The surface this binder covers is helical, with leucines and isoleucines lying among charged and polar side chains. It belongs to a DUF4164 domain-containing protein from Rhodobacterales, and the sequence shown may be just one domain of that protein.

Target sequence: MSGQSRSIEAILKDRLEVTLQIAEANTTQLRLNQKASGMMVLDLKDERDGVADSAHEDEQARNDAARDANLNKITDLEKKLSALDEELETVITKER

The binder is a nanobody of 118 residues, which starts as: ELQLVESGGGLVQAGGSLTVSCAASGFILGNFAMHWSRQAPGKERELVATITPRGFIYYADTVKGRFTISRDNAKNTLYLQMNSLKPEDTAMYYCAREERGPYFNLYWGQGTQVTVSG

Folding the sequences together gives this model.
Amino acid sequence: MSGQSRSIEAILKDRLEVTLQIAEANTTQLRLNQKASGMMVLDLKDERDGVADSAHEDEQARNDAARDANLNKITDLEKKLSALDEELETVITKER
Amino acid sequence: ELQLVESGGGLVQAGGSLTVSCAASGFILGNFAMHWSRQAPGKERELVATITPRGFIYYADTVKGRFTISRDNAKNTLYLQMNSLKPEDTAMYYCAREERGPYFNLYWGQGTQVTVSG
């Protein structure tokens, strides 16, 4: 069966959109990682002062969940990028 | 040291033309996929154009037919020729190189401002 492939232009359009989404998601991950580091400092202070703080535990759990979700998003986007790069290579090879 | 430096921005009247440049150092520009994007105040960054190492080109629908991406490998410089400029083309224009490594990312320049009046 002959393969039908999209034009190089169509593949590059999708690829460019994915690259921007990855860049945005990586910026989000940096922000969430910085927030997590700040929460670790607050936890150390609370232990020193003898304060039980369930609000810090709840916020840390929410931030951890957001970090996990965003990492999954990045992983999915990188899989899409790899698939687009494979598709592009296939089309370029056929057009030679 | 890897650097991308955009230049050539300025104020131009609607219907006019302007070319912005991106001088690359620390790498061979022609070996990487290169992009132009833009961001207007209060808006998300918008994709403009891409050129692959093998010279394949894509333009966003909003600029197709008006803008031309090109490169001069001898000068290690990326260009965006902008014609028939409209006020909605007003934005900070950034060039970007794809970063190689275990994870994909983009390395951005500092940007150059293009303002279209009228």

Structures are computed rather than measured, and so is every verdict on whether a substitution helps, harms or preserves binding. Numbering runs sequentially along each chain and follows no antibody scheme. Each variant is made from the best design so far, the incumbent, and compared with it. The first incumbent is the starting design, which cannot be placed on the target with confidence.

Would Y58W, in the binder's CDR2, strengthen its grip on the target?

No, it is predicted to weaken the grip, and the starting design stays. With either tyrosine or the larger tryptophan, the binder's placement is uncertain, so contacts cannot explain the difference.

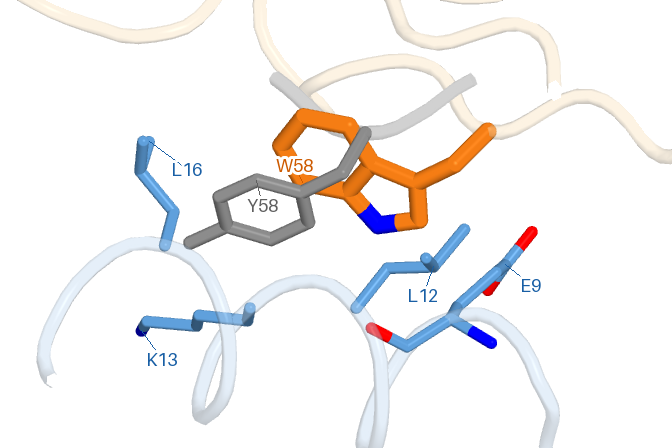
Y58W is shown with the old side chain in gray, the new one in orange and target residues E9, L12, K13 and L16 in blue. Only one of the repeated predictions is pictured each time, with dashes for its possible hydrogen bonds; the text follows the consensus of the predictions, so the two can differ.

Should the A33F variant, altered in CDR1, bind the target worse than the incumbent?

No, it is expected to bind far better, and it becomes the incumbent. The binder now takes a well-defined position, with F33 against target R15 and L88. A phenyl ring can reach a leucine and the hydrocarbon stretch of an arginine, so it probably fills space that alanine leaves empty.

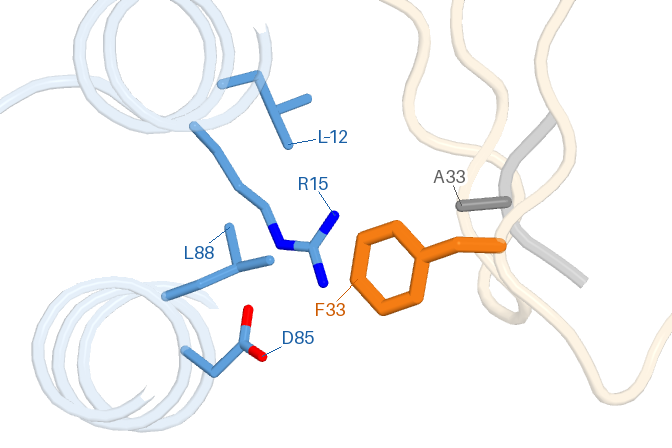
A33F is shown with target residues L12, R15, D85 and L88.

Up, down or flat: how does F33E affect binding?

Down, and steeply, in the prediction, so F33 stays. The ring that lay against target R15 and L88 is gone, and the binder no longer has a reliable placement. Although glutamate could in principle pair with arginine, this spot seems to need nonpolar bulk more than an opposite charge.

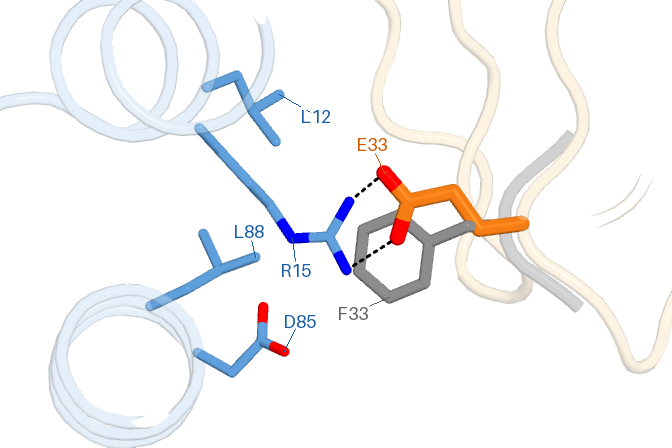
F33E appears beside target residues L12, R15, D85 and L88.

Does the I57T variant lose or gain affinity relative to the incumbent?

Neither: predicted affinity is about the same, and the substitution is not kept. This CDR2 residue only grazes target L12, as isoleucine or as threonine, which may be why a smaller, more polar side chain matters so little.

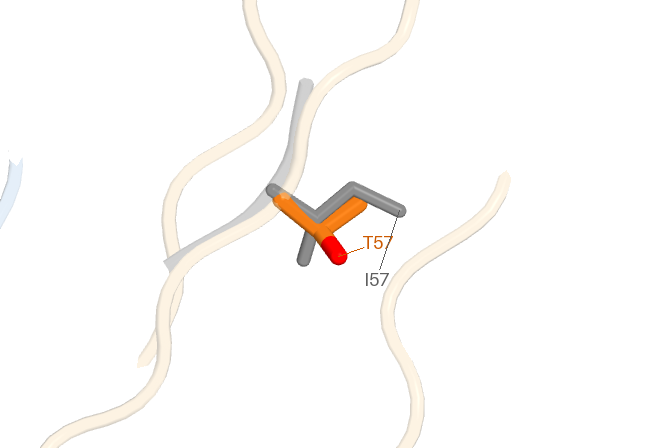
I57T is shown with no target residue close enough to be drawn.

Could F33A+F56Y cost the binder some of its grip?

Yes, the modelled grip loosens greatly, and the pair is dropped. A33 makes no lasting contact where F33 met target R15 and L88, while Y56 in CDR2 rests on target I8 and I92 just as F56 did. The missing ring at position 33 is the likely cause, since that difference alone separates the incumbent from the starting design.

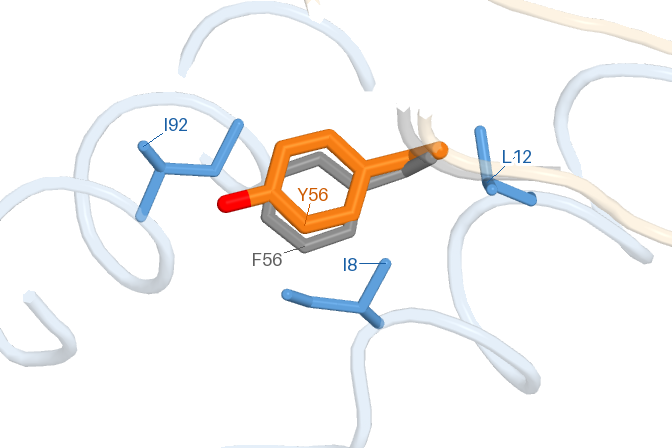
F56Y is shown with target residues I8, L12 and I92.

Is binding better after N105L, in CDR3, or not?

Not better: computed binding is essentially unchanged, and N105 stays. In this incumbent the asparagine only brushes target N26, and leucine does the same, so little seems to be lost or gained.

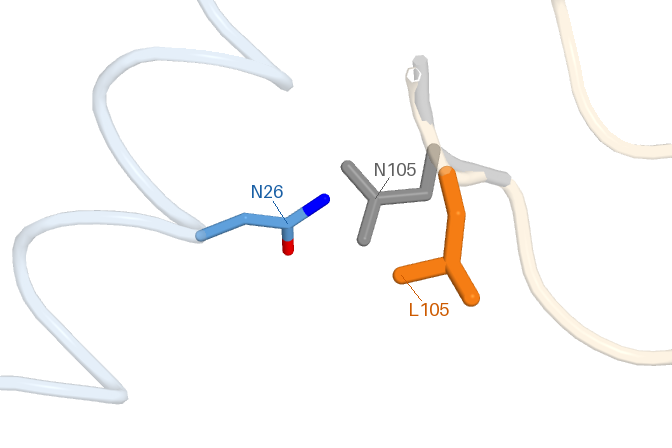
N105L is shown next to target residue N26.

Would T50I, in CDR2, strengthen the binder's hold on the target?

No, the predicted hold is far weaker, and T50 stays. Threonine makes only glancing contact with target L16, yet with isoleucine the binder cannot be placed reliably. So light a contact does not explain the loss; perhaps the position lacks room for a larger side chain or needs the hydroxyl.

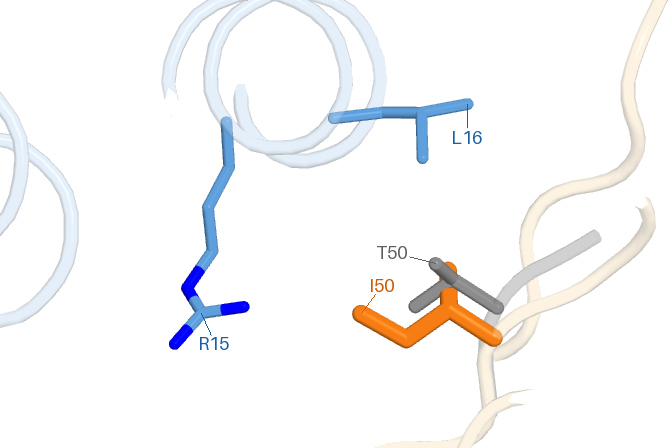
T50I appears with target residues R15 and L16.

Should the F56V+Y58W variant bind worse than the incumbent?

Yes, it is predicted to bind far worse, and neither substitution is kept. In the incumbent, F56 covers target I8 and I92, and Y58 lies against target E9, L12, K13 and L16. The variant has no dependable position on the target. Valine may be too short at 56, tryptophan too bulky at 58, or both; this pair cannot separate the effects.

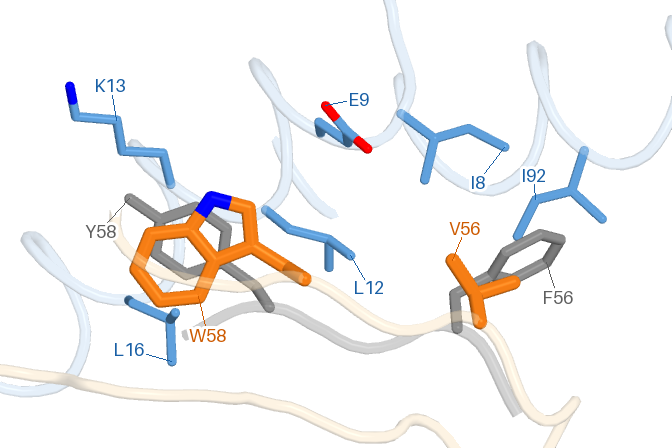
F56V+Y58W is shown with target residues I8, E9, L12, K13, L16 and I92.

Does R54K, in CDR2, send binding up, send it down or leave it flat?

Flat, as computed, so R54 stays. Arginine forms a salt bridge with target E89 and leans on target I92, but also sits near the like charge of target R96. Lysine keeps only the I92 contact. Losing an attraction and a repulsion together may roughly cancel out.

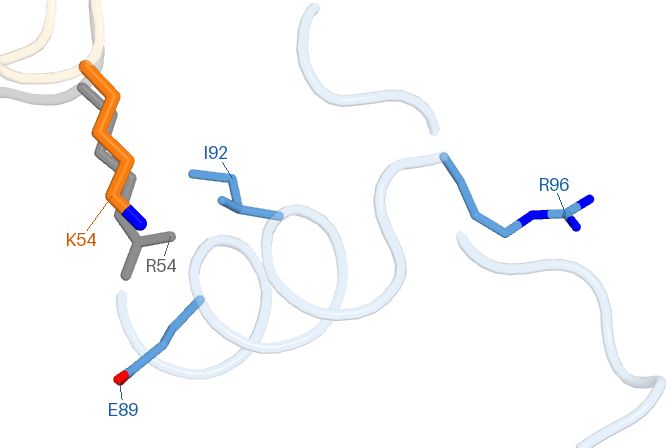
R54K is shown among target residues E89, I92 and R96.

Does the F33D variant lose or gain affinity against the incumbent?

It loses a great deal of predicted affinity and is set aside. Without the ring against target R15 and L88, the binder's placement is again uncertain. Aspartate, like glutamate, offers little nonpolar surface, and the poor showing of alanine suggests that charge is not the whole problem.

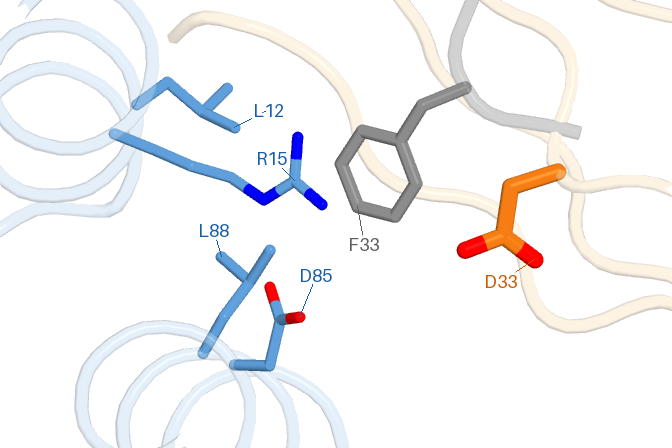
F33D appears with target residues L12, R15, D85 and L88.

Could Y58V cost the binder some of its grip on the target?

No, the modelled grip tightens, and this variant becomes the incumbent. Of tyrosine's contacts with target E9, L12, K13 and L16, valine keeps L12 and K13, and elsewhere binder F33 loses touch with target L88. Lost contacts do not explain a gain, though a compact nonpolar side chain may sit more easily against this helix.

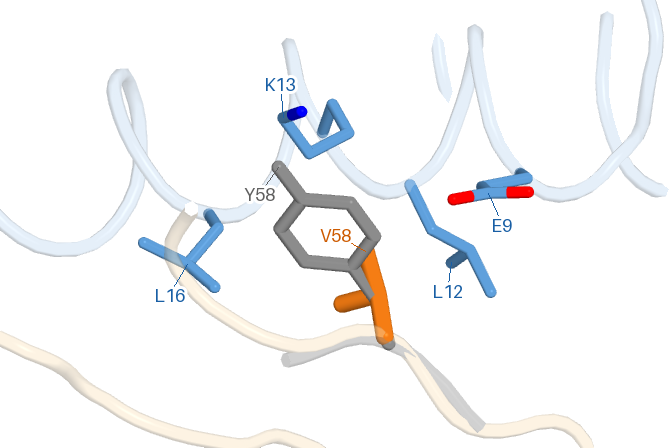
Y58V is shown with target residues E9, L12, K13 and L16.

Is binding better after I57T+F104H, or not?

Better, yes, by prediction, and both substitutions join the incumbent. Position 57 still only grazes target L12. In CDR3, F104 lay against target T19, I22 and L81, with backbone hydrogen bonds to target N26 and E78. H104 keeps the L81 contact and the backbone bond to E78, gives up the rest, and adds packing and a side-chain hydrogen bond to E78.

Nearby, binder Y103 now rests on target E78, and binder N105 hydrogen-bonds to target N26. Histidine can donate a hydrogen bond to a carboxylate, which phenylalanine cannot, and I57T alone was neutral earlier. Still, F104H is not tested alone, so the gain belongs to the pair.

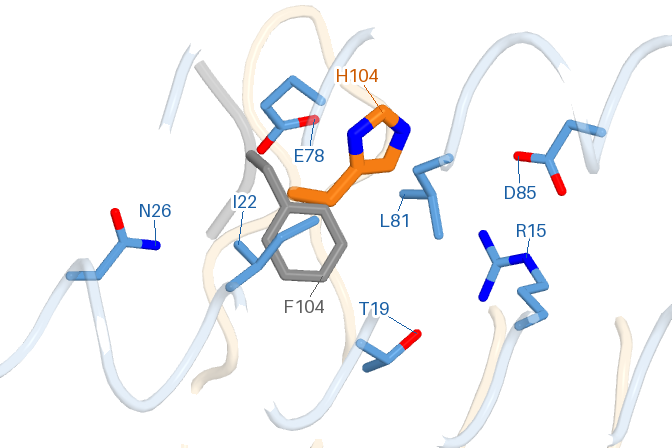
F104H is shown with target residues including T19, I22, N26, E78 and L81.

Would N105Q strengthen the binder's grip?

No, the grip is expected to weaken, and N105 stays. Its hydrogen bond to target N26 disappears, and glutamine finds no stable contact in exchange. Both side chains end in an amide, so the extra methylene probably puts that group out of position.

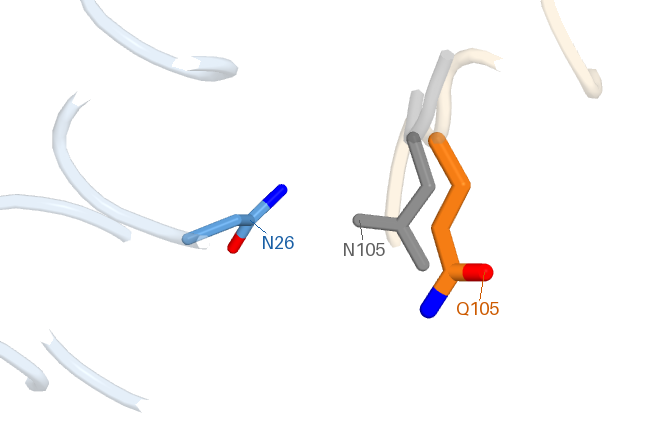
N105Q appears beside target residue N26.

Should the E98Y+Y103F variant, altered in CDR3, bind worse than the incumbent?

Yes, far worse in the prediction, and it is dropped. E98 formed a salt bridge with target R15; Y98 instead touches target I22 and L81 and hydrogen-bonds to target E78. Where Y103 rested on E78, F103 merely skims target N26.

Other contacts shift too. Binder F33 regains target L88, and binder R100 hydrogen-bonds to target S82. Binder H104 moves its backbone bond from target E78 to N26 and leaves target L81, while binder N105 loses its bond to N26. The new contacts apparently fail to make up for the old, but neither substitution can be blamed alone.

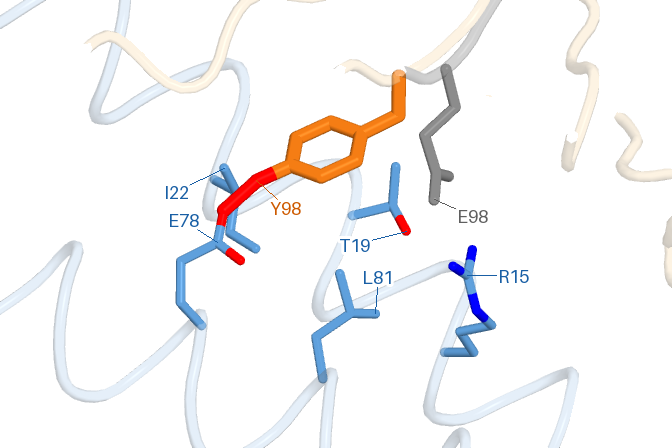
E98Y is shown with target residues R15, T19, I22, E78 and L81.

Up, down or flat: what does Y103K do to binding?

Flat, as modelled, and Y103 stays. Tyrosine lies against target E78, whereas lysine hardly reaches it and forms no salt bridge despite its opposite charge. The ring's contact therefore seems to contribute little.

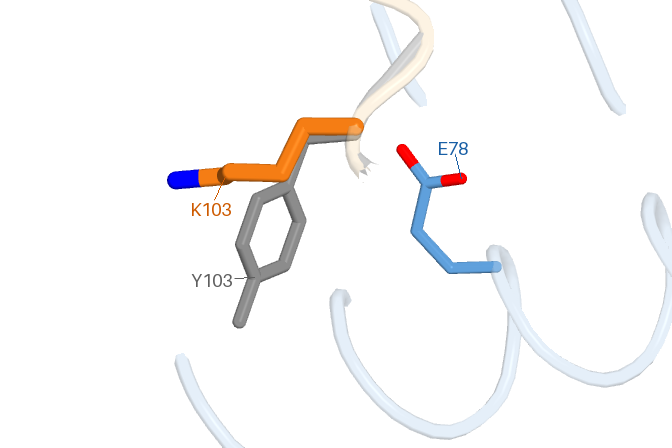
Y103K is shown next to target residue E78.

Does N105L lose or gain affinity relative to the present incumbent?

It loses predicted affinity, so N105 stays. Leucine's side chain cannot hydrogen-bond to target N26 and only brushes it, and binder Y103 also loses its contact with target E78. The same substitution was neutral before I57T+F104H, plausibly because N105 then had no hydrogen bond to lose.

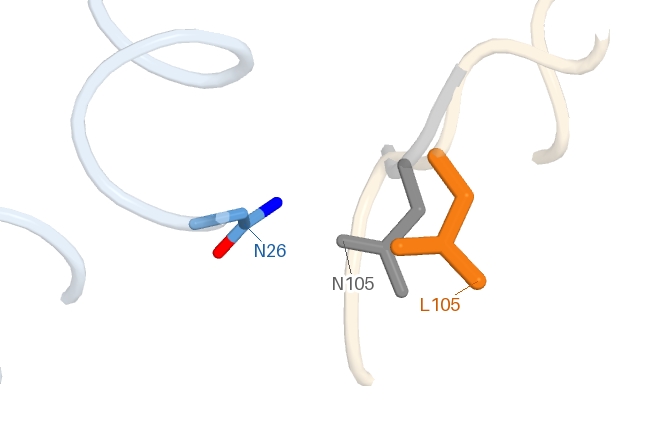
N105L appears with target residue N26.

Could V58W cost the binder some of its grip?

Yes, the computed grip loosens sharply, and V58 stays. In this incumbent valine sits against target L12, K13 and L16, while tryptophan leaves the binder without a trustworthy placement. Crowding is a reasonable inference, since valine outranks tyrosine here and every variant carrying W58 falls behind.

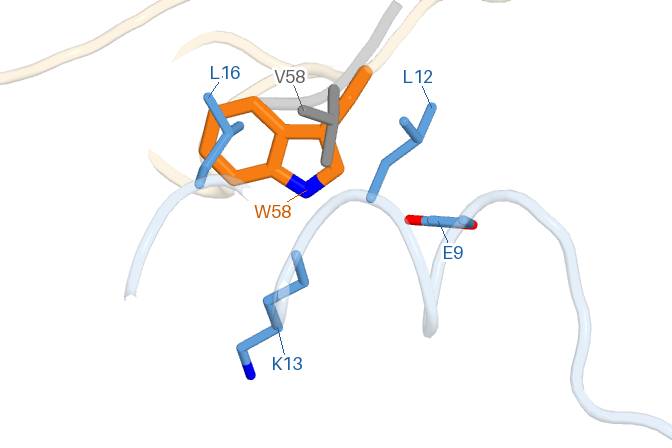
V58W is shown with target residues E9, L12, K13 and L16.

The best design overall carries A33F+I57T+Y58V+F104H. It is predicted to bind far better than the starting design, and its interface is modelled with confidence.

Final sequence: ELQLVESGGGLVQAGGSLTVSCAASGFILGNFFMHWSRQAPGKERELVATITPRGFTVYADTVKGRFTISRDNAKNTLYLQMNSLKPEDTAMYYCAREERGPYHNLYWGQGTQVTVSG

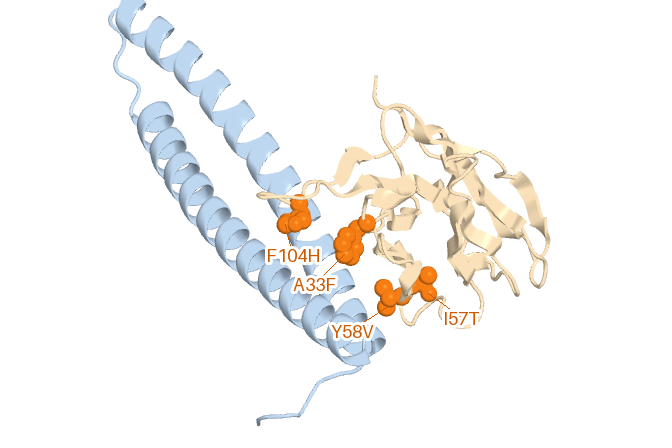
The whole final complex is shown with the target in pale blue, the binder in pale orange and the side chains that differ from the start as orange spheres.

Against this target, the predictions favor a large nonpolar ring at binder position 33, facing target R15, and a compact nonpolar side chain at 58, facing target L12, K13 and L16. In CDR3 they favor well-placed hydrogen bonds: histidine at 104, adopted together with T57, bonds to target E78, and asparagine at 105 bonds to target N26.

The rest of the modelled interface is less directly tested. Binder F56 covers target I8 and I92, binder T52 meets target L12, and binder L106 meets target T19 and A23. Binder E98 and R54 form salt bridges with target R15 and E89, respectively. The binder's framework also takes part: its L47 lies on target L16, T19 and L20, and its D61 and K64 pair with target K13 and E9, although its E44 sits near the like charge of target E24.

Binder positions 54, 57 and 103 tolerate the single substitutions tried. The predictions argue against alanine or an acid at 33, tryptophan at 58, isoleucine at 50, the pairs F56V+Y58W and E98Y+Y103F, and glutamine or leucine at 105 once the asparagine's hydrogen bond is in place.